The target is a HAD-IA family hydrolase from Chloroflexota, and the stretch used here may be only one domain of the protein. It belongs to a large enzyme superfamily that typically uses a catalytic aspartate, often to remove phosphate groups. The site combines helix, strand and loop residues into a surface that is partly greasy and partly charged. The binder is a nanobody, whose three CDR loops do the contacting. Every structure and every outcome below is computed: a model predicted the interfaces and scored how binding should change, and nothing was measured.

Target sequence: MPTLKLLIFDWGDTVMAELPDFVGKMVDAPHVEALPGIGAALAELQPHYRMVLASNANLSGPADIRAALHRVNLDAYFEAFFASSVMGAAKPDPAFFEIVLRECGCVAHEAACIGDTFEKDIIGGKQAGLRAIWYNWKNAIIPADSMLRPDATIIHHDELAAAVHRLAHA

Starting nanobody: QVQLQESGGGLVQAGGSLRLSCAASGSNFRLDNMGWYRQAPGKEREFVAAIRSNGRTIYADSVKGRFTISRDNAKNTVYLQMNSLKPEDTAVYYCAVFLGLIYSPDYWGQGTQVTVSS

Structure prediction before any mutation:
Amino acid sequence: MPTLKLLIFDWGDTVMAELPDFVGKMVDAPHVEALPGIGAALAELQPHYRMVLASNANLSGPADIRAALHRVNLDAYFEAFFASSVMGAAKPDPAFFEIVLRECGCVAHEAACIGDTFEKDIIGGKQAGLRAIWYNWKNAIIPADSMLRPDATIIHHDELAAAVHRLAHA
Amino acid sequence: QVQLQESGGGLVQAGGSLRLSCAASGSNFRLDNMGWYRQAPGKEREFVAAIRSNGRTIYADSVKGRFTISRDNAKNTVYLQMNSLKPEDTAVYYCAVFLGLIYSPDYWGQGTQVTVSS
């Protein structure tokens, strides 16, 4: 019976909107924004789950990610910040998620990952043994021959808490 | 900007005890993960103990059973109780915040000297 304890969030285009026309660290951008509904979802989840951010960020380190989240008042929801720039591994490599699990003191079946990128977040998370929630706000299509599927798919963050709850009691 | 100030270091005889404190300011301390690291003369800085925001503790094998890390969120302070001290515990002890990886801290204090005499 898997007890879900830890939620591992992707950063860009999952929690905060990516800035495709800006060169540099997101924390230094003139404007930043959270994705719609994410604040309410995090507030609803916080009493029940530990939450961390885990990103393939190349320029931003953990302190930069936290500072960027502070600009949208979301940093207080996350207890840790992981960036591939300092980890020696990147999504979709299962080693990326194994490092996060080890640092958090969890095993794979105790964690779910949430992200927008099918290959990095969903395939990477599932290969590491996590449950995976696909935030498919861009309505991408799963390749027909994919062997791995998300455990849930949402298109707006107002669906997120319910999706997590269903996984926790499945 | 996180600022960390260690205190409580000093000279102590082998077998004795010291309690180190680290006051944090400018941080989201309730969520920050805190650690103690040490550097003996001529050696690399090494991990000693950590406490995550949820209270989970981790210890280096060399100090397990002798040292206890704790935190007081109301005072934004982390403590290291060091018992049964040995001469090989002599080092500068650093408080640090790690936002993700325990072996890659993000903010450091200035350190406090602990000297254990035989």

Residues are numbered sequentially along each chain, so the nanobody numbers do not follow an antibody scheme.

On the target, Pro62, Ala63 and Arg66 share a helix. Near them are Asp75 and Ala76, the strand residues Phe81 and Phe82, and the loop residues Val86 and Met87. Ile99, Glu103 and Cys104 lie along another helical stretch. In the starting design, the binder's Leu99 rested on Pro62, Ala63 and Arg66, while its backbone paired with that of Phe81. Binder Leu101 sat among Phe82, Val86, Met87 and Glu103. Ile102 also touched Glu103 and hydrogen-bonded to it through its own backbone. In CDR1, Leu31 covered Ala76, Asp32 formed a salt bridge with Arg66, and the side chain of Asn33 hydrogen-bonded to the backbone of Glu79. In CDR2, Arg52 and Arg56 both held Glu103. This design was the first template.

The first variant, Arg56Trp+Leu101Tyr, was a predicted loss, so the template stayed as it was. Arg56 had hydrogen-bonded to the backbone of Glu103; Trp56 lay against Glu103, Cys104 and Gly105 instead. Tyr101 gave up Phe82 but reached Ile99, and the binder's Ser104 picked up Val86. The added aromatic contact may not have repaid the lost hydrogen bond, though the pair leaves the two changes unseparated.

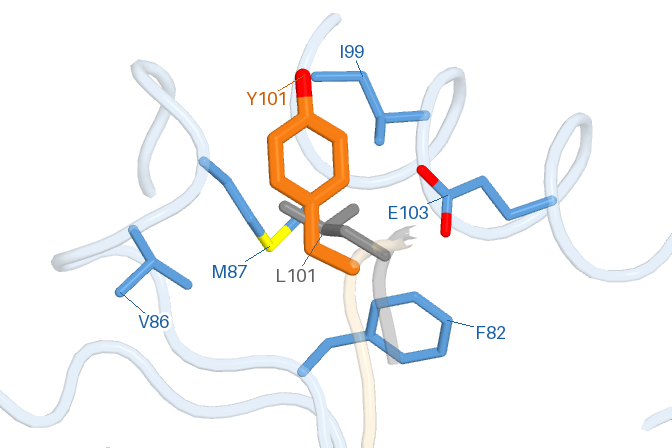
Close-up of Leu101Tyr, old side chain gray and new one orange, with target residues Phe82, Val86, Met87, Ile99 and Glu103 in blue. Throughout, dashed lines are the polar contacts of just the one model drawn; the text follows the consensus of the predictions, so the two can differ.

Next came Leu99Trp+Ile102Asn+Tyr107Gln, a large predicted loss that left the template unchanged. The model could not settle on a reliable placement, so the new contacts cannot be read. In the template, Leu99 and Ile102 were both greasy contact residues, and Tyr107 lightly touched Ala63 and Arg66. Swapping greasy Ile102 for polar asparagine is one plausible problem, but three changes arrived together.

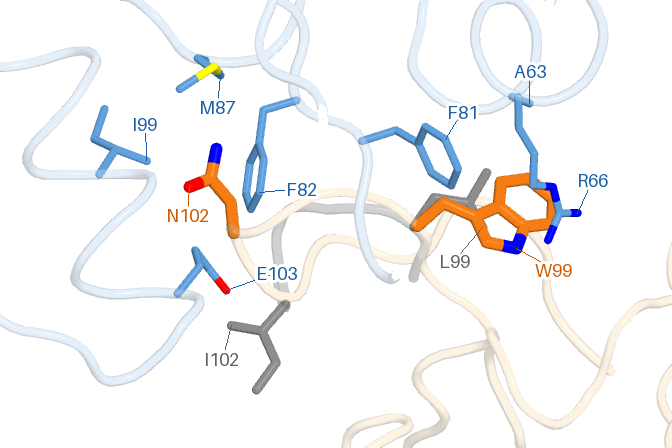
Close-up of Leu99Trp and Ile102Asn laid onto the earlier design's pose, with target residues Ala63, Arg66, Phe81, Phe82, Met87, Ile99 and Glu103.

Leu99Val, tried alone, was also a large predicted loss, and the template was kept. Val99 still touched Pro62, Ala63 and Arg66, added Phe81, and kept the backbone pairing. Elsewhere, Leu31 gained a backbone hydrogen bond to Arg66 and Asn54 bonded to Glu79, while Arg56 moved close to the target's Arg50, which carries the same charge. Valine is smaller than leucine and may have filled the space less well, but the contacts alone do not account for so large a drop.

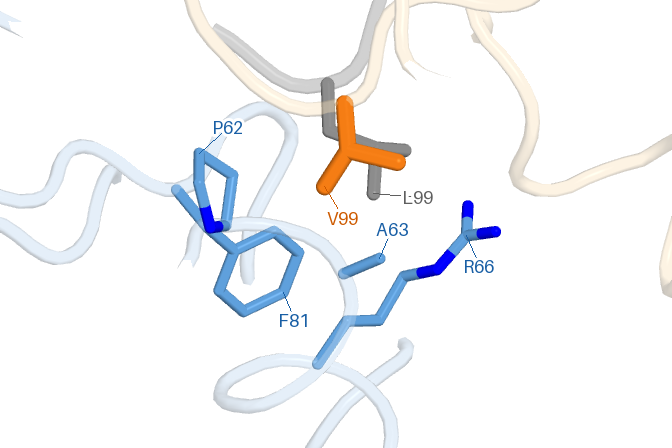
Close-up of Leu99Val with target residues Pro62, Ala63, Arg66 and Phe81.

The variant Asp32Ser+Leu99Trp+Leu101Met brought another large predicted loss, and the template stood. Ser32 had no lasting contact where Asp32 had paired with Arg66. Trp99 kept the leucine's neighbors and added Phe81, and Met101 kept all of its predecessor's contacts. Asp106 gained Ala63, but Ile102 lost its packing against Glu103. Losing the opposite charge beside Arg66 probably hurt, although this variant cannot say how much of the loss was due to it.

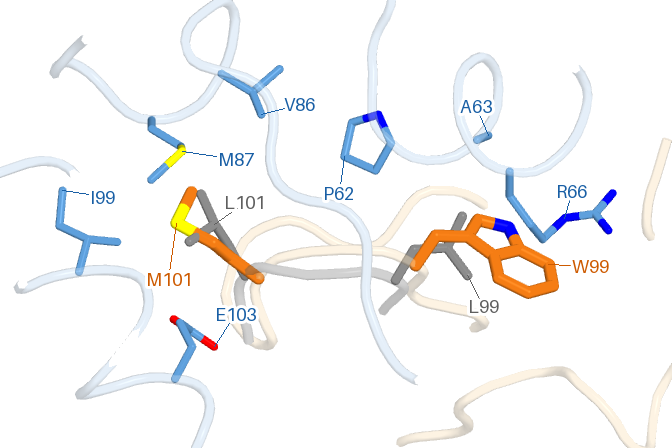
Close-up of Leu99Trp and Leu101Met with target residues Pro62, Ala63, Arg66, Val86, Met87, Ile99 and Glu103.

Asn33Arg+Leu101Ala+Tyr107Thr was a large predicted loss too, and the template carried on. No trustworthy interface came out of the model. Before the changes, Asn33 held the backbone of Glu79 and Leu101 filled a greasy area around Phe82, Val86 and Met87. Alanine offers far less surface there, which may have contributed, but the three changes cannot be told apart.

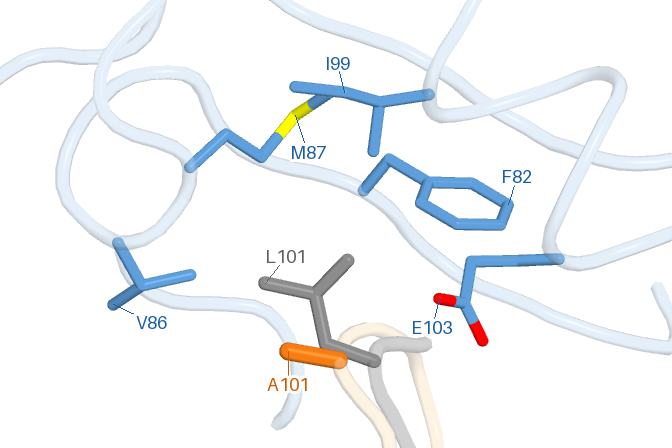
Close-up of Leu101Ala with target residues Phe82, Val86, Met87, Ile99 and Glu103.

Asp32Ser was then tested by itself and gave a predicted loss, plain rather than large; the template did not change. The salt bridge to Arg66 disappeared, and Ser32 made no steady contact in its place. Serine carries no charge, so Arg66 was probably left without its partner. This isolates a cost for the change, smaller than that of the earlier triple variant.

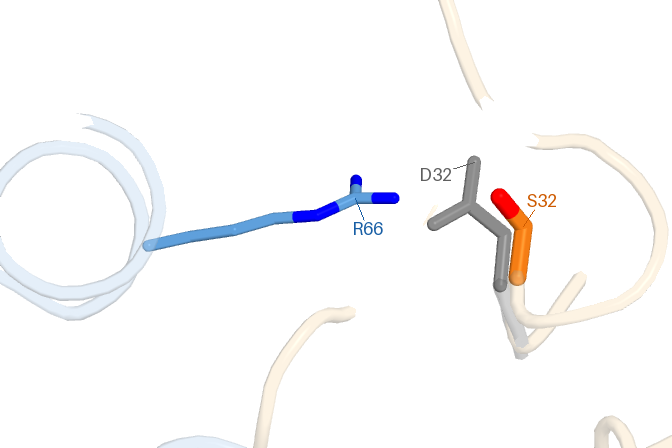
Close-up of Asp32Ser with target residue Arg66.

Tyr107Asp was a predicted loss, and the template remained in place. Tyr107 had only brushed Ala63 and Arg66, yet Asp107 touched nothing steadily, despite the positive charge of Arg66 nearby. Arg56 also ended up close to the target's Arg50. The small acid may simply have given up the light cover that the larger aromatic ring provided.

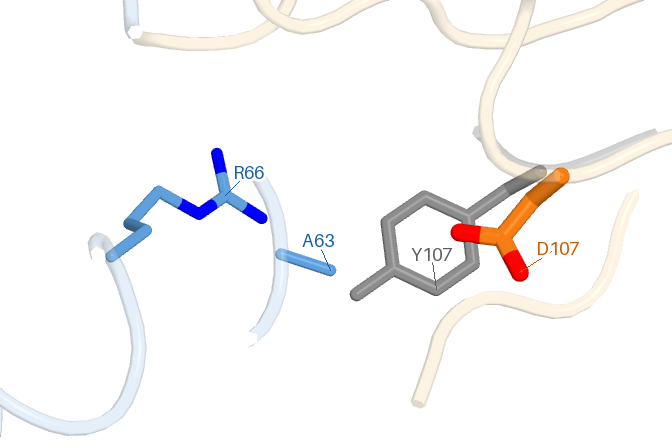
Close-up of Tyr107Asp with target residues Ala63 and Arg66.

Leu31Ile+Asp32Asn+Leu99Ile produced a large predicted loss, so the template was retained. Ile31 let go of Ala76, and Asn32 swapped the salt bridge with Arg66 for a hydrogen bond. Ile99 kept the old contacts and added Phe81. Arg52 gained a salt bridge with Glu79 and Asn54 a hydrogen bond to it, but Ile102 no longer packed against Glu103, and Arg56 again neared Arg50. Neutral asparagine was likely a weaker partner for Arg66, though it shares the blame with two other changes.

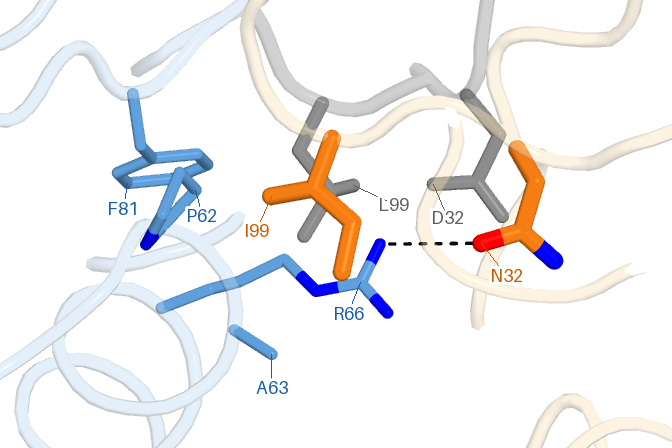
Close-up of Leu99Ile and Asp32Asn with target residues Pro62, Ala63, Arg66 and Phe81.

Asp32Glu+Gly100Arg+Asp106Ser was a large predicted loss, and the template survived. The predicted placement was too uncertain to interpret. Gly100 had sat lightly against Ala80, Phe81, Phe82 and Glu103, and Asp106 near Pro62 and Ala63. An arginine is much bulkier than glycine and may not have fitted, but glutamate at 32 and serine at 106 were never separated from it.

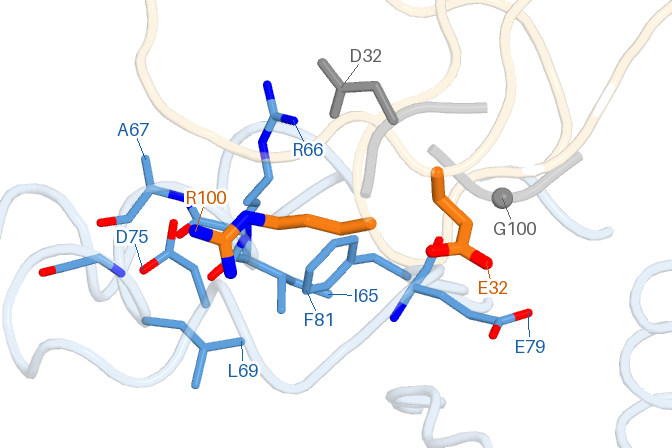
Close-up of Gly100Arg and Asp32Glu laid onto the earlier design's pose, with target residues Ile65, Arg66, Ala67, Leu69, His70, Asp75, Glu79 and Phe81.

Arg52Met+Ile102Asn also gave a large predicted loss, with no change of template. Again no dependable interface emerged. Both original residues had worked on Glu103: Arg52 through a salt bridge and a hydrogen bond to its backbone, Ile102 through packing and its own backbone. Polar asparagine may have suited the greasy position at 102 poorly, but the pair does not show which change mattered more.

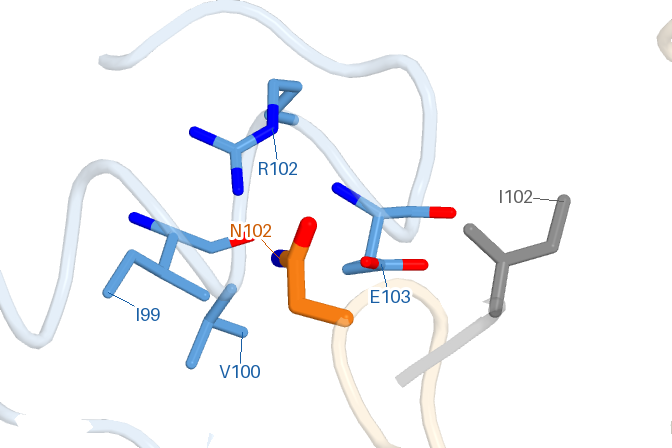
Close-up of Ile102Asn laid onto the earlier design's pose, with target residues Ile99, Val100, Arg102 and Glu103.

With Asn28Leu+Ser53Phe+Gly100Glu, the result was a large predicted loss, and the template was left alone. The interface could not be placed with confidence. Asn28 had grazed Asp75 and Ala76, and Ser53 had grazed Glu79. Putting a negative charge at 100, close to the target's Glu103, may have caused repulsion, though the other two changes could also have contributed.

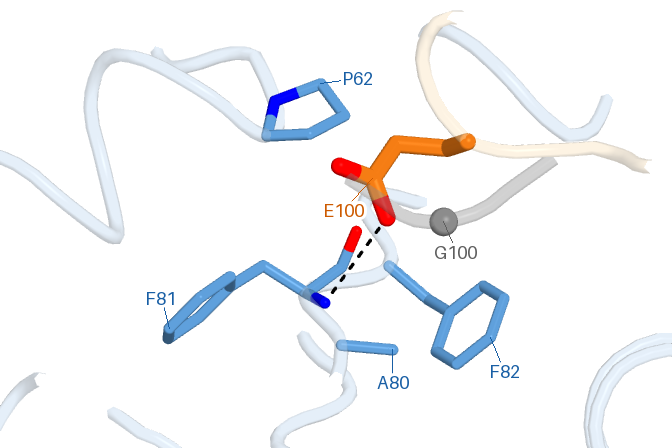
Close-up of Gly100Glu with target residues Pro62, Ala80, Phe81 and Phe82.

Tyr103Ser was a predicted gain and became the new template. Neither the tyrosine nor the serine touched the target steadily, so the contacts do not explain the improvement. One possibility is that a small polar residue sat more comfortably there than a large aromatic one with nothing to pack against.

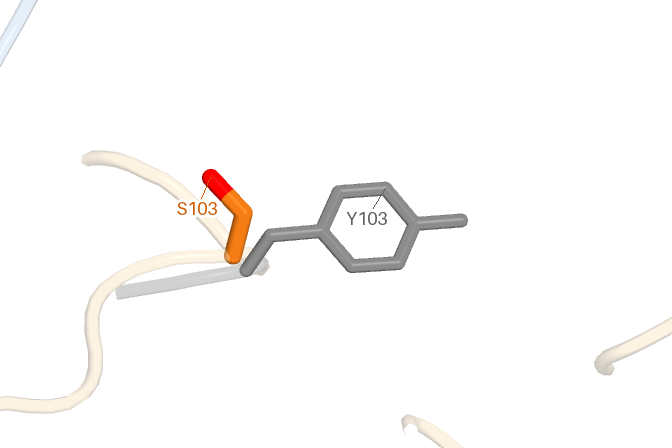
Close-up of Tyr103Ser, with no target residue close enough to be drawn.

Built on that template, Gly100Ala+Leu101Lys was a large predicted loss and was not carried forward. Ala100 gained contact with Pro62 and Phe82, and Leu99 with Phe81. Lys101, however, kept Glu103 and reached Ile99 while losing Phe82, Val86 and Met87. Arg52 also came close to Arg50. A charged side chain probably suited that greasy area badly, although the alanine was not tested apart from it.

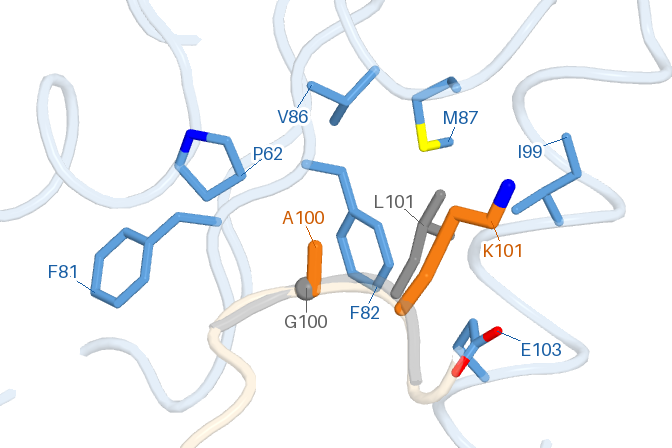
Close-up of Leu101Lys and Gly100Ala with target residues Pro62, Phe81, Phe82, Val86, Met87, Ile99 and Glu103.

Leu99Glu, a single change, was a large predicted loss, and the Tyr103Ser template held. The model no longer gave a reliable interface, so the fate of the contacts with Pro62, Ala63 and Arg66 is unknown. A charged side chain probably could not replace leucine's greasy contact with Pro62 and Ala63, even with Arg66 nearby.

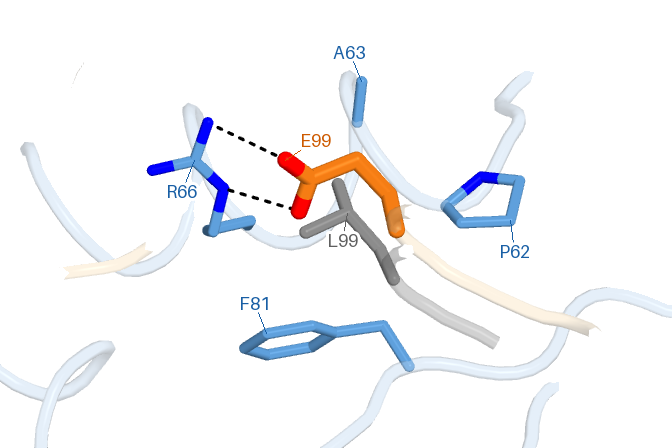
Close-up of Leu99Glu with target residues Pro62, Ala63, Arg66 and Phe81.

Arg52Phe+Ile102Val+Asp106Glu was a predicted gain, and all three changes passed into the template. Phe52 only skimmed Glu103, giving up the salt bridge and hydrogen bond of Arg52. Val102 kept its backbone hydrogen bond to Glu103 but not the packing. In return, Glu106 packed against Pro62, and Arg56 gained Cys104. The longer side chain at 106 may have helped by reaching Pro62, but no single change can be given the credit.

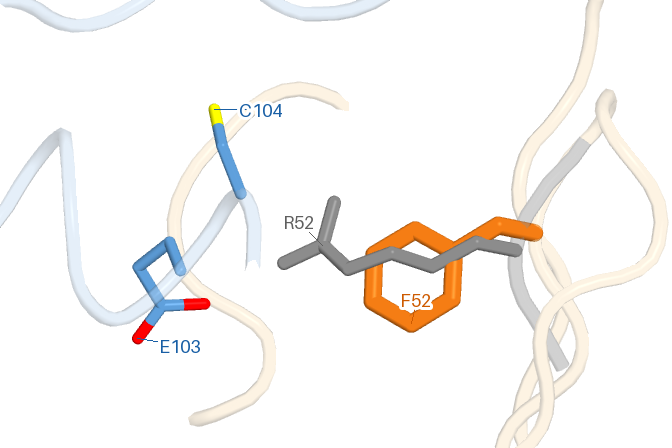
Close-up of Arg52Phe with target residues Glu103 and Cys104.

Asn28Thr+Phe29Gln was a predicted gain over that design, and both changes were adopted. Thr28 came lightly against Arg66 and Asp75, while Gln29, like Phe29 before it, had no steady contact. Next to them, Arg30 took over the packing on Ala76 as Leu31 let go. The contact changes are modest and do not clearly explain the gain; a polar residue may have been better placed than an unpacked phenylalanine at 29.

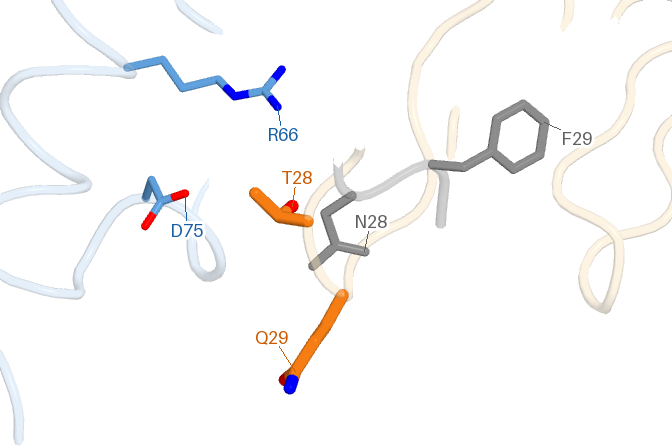
Close-up of Asn28Thr and Phe29Gln with target residues Arg66 and Asp75.

That last variant was the best design overall, with a large predicted gain over the starting nanobody. It carries Asn28Thr, Phe29Gln, Arg52Phe, Ile102Val, Tyr103Ser and Asp106Glu.

Final nanobody: QVQLQESGGGLVQAGGSLRLSCAASGSTQRLDNMGWYRQAPGKEREFVAAIFSNGRTIYADSVKGRFTISRDNAKNTVYLQMNSLKPEDTAVYYCAVFLGLVSSPEYWGQGTQVTVSS

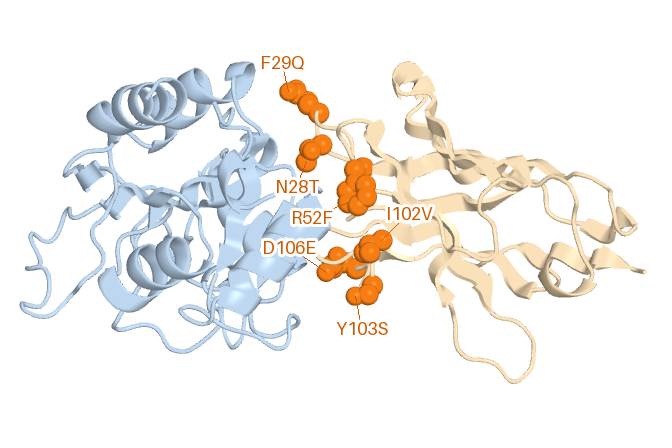
The whole final complex, target pale blue and binder pale orange, with the side chains that differ from the start as orange spheres.

What does this target want from a binder? The predictions favor leucine at 99, against Pro62, Ala63 and Arg66. Valine and glutamate each failed to match it alone, and tryptophan and isoleucine appeared only in losing combinations. Since valine kept the contacts and still scored much worse, touching the right residues is not enough. Leucine also looks best at 101, beside Phe82, Met87 and Glu103; tyrosine, methionine, alanine and lysine all came with losses, though always alongside other changes.

At 102, a greasy side chain with the backbone hydrogen bond to Glu103 seems suitable. Valine was accepted in a winning group, while asparagine appeared only in losing ones. At 32, the predictions favor aspartate, whose negative charge pairs with Arg66. Serine alone cost binding, and asparagine and glutamate fared badly in combinations. Asn33, holding the backbone of Glu79, and Arg56, holding that of Glu103, are sensible to keep, but each was changed only once, and in company.

Some positions have more freedom. Arg52 could give up its salt bridge within a winning group, and serine was favored over tyrosine at 103 without touching the target. Glutamate at 106 and the polar pair at 28 and 29 also belong to winning groups, so their separate value is unknown. Tyr107 is worth keeping over aspartate despite its light contact. The main things to avoid are charge at 99 and, more tentatively, charge at 101 and any side chain at Gly100, where arginine, glutamate and alanine all came with large predicted losses in mixed variants.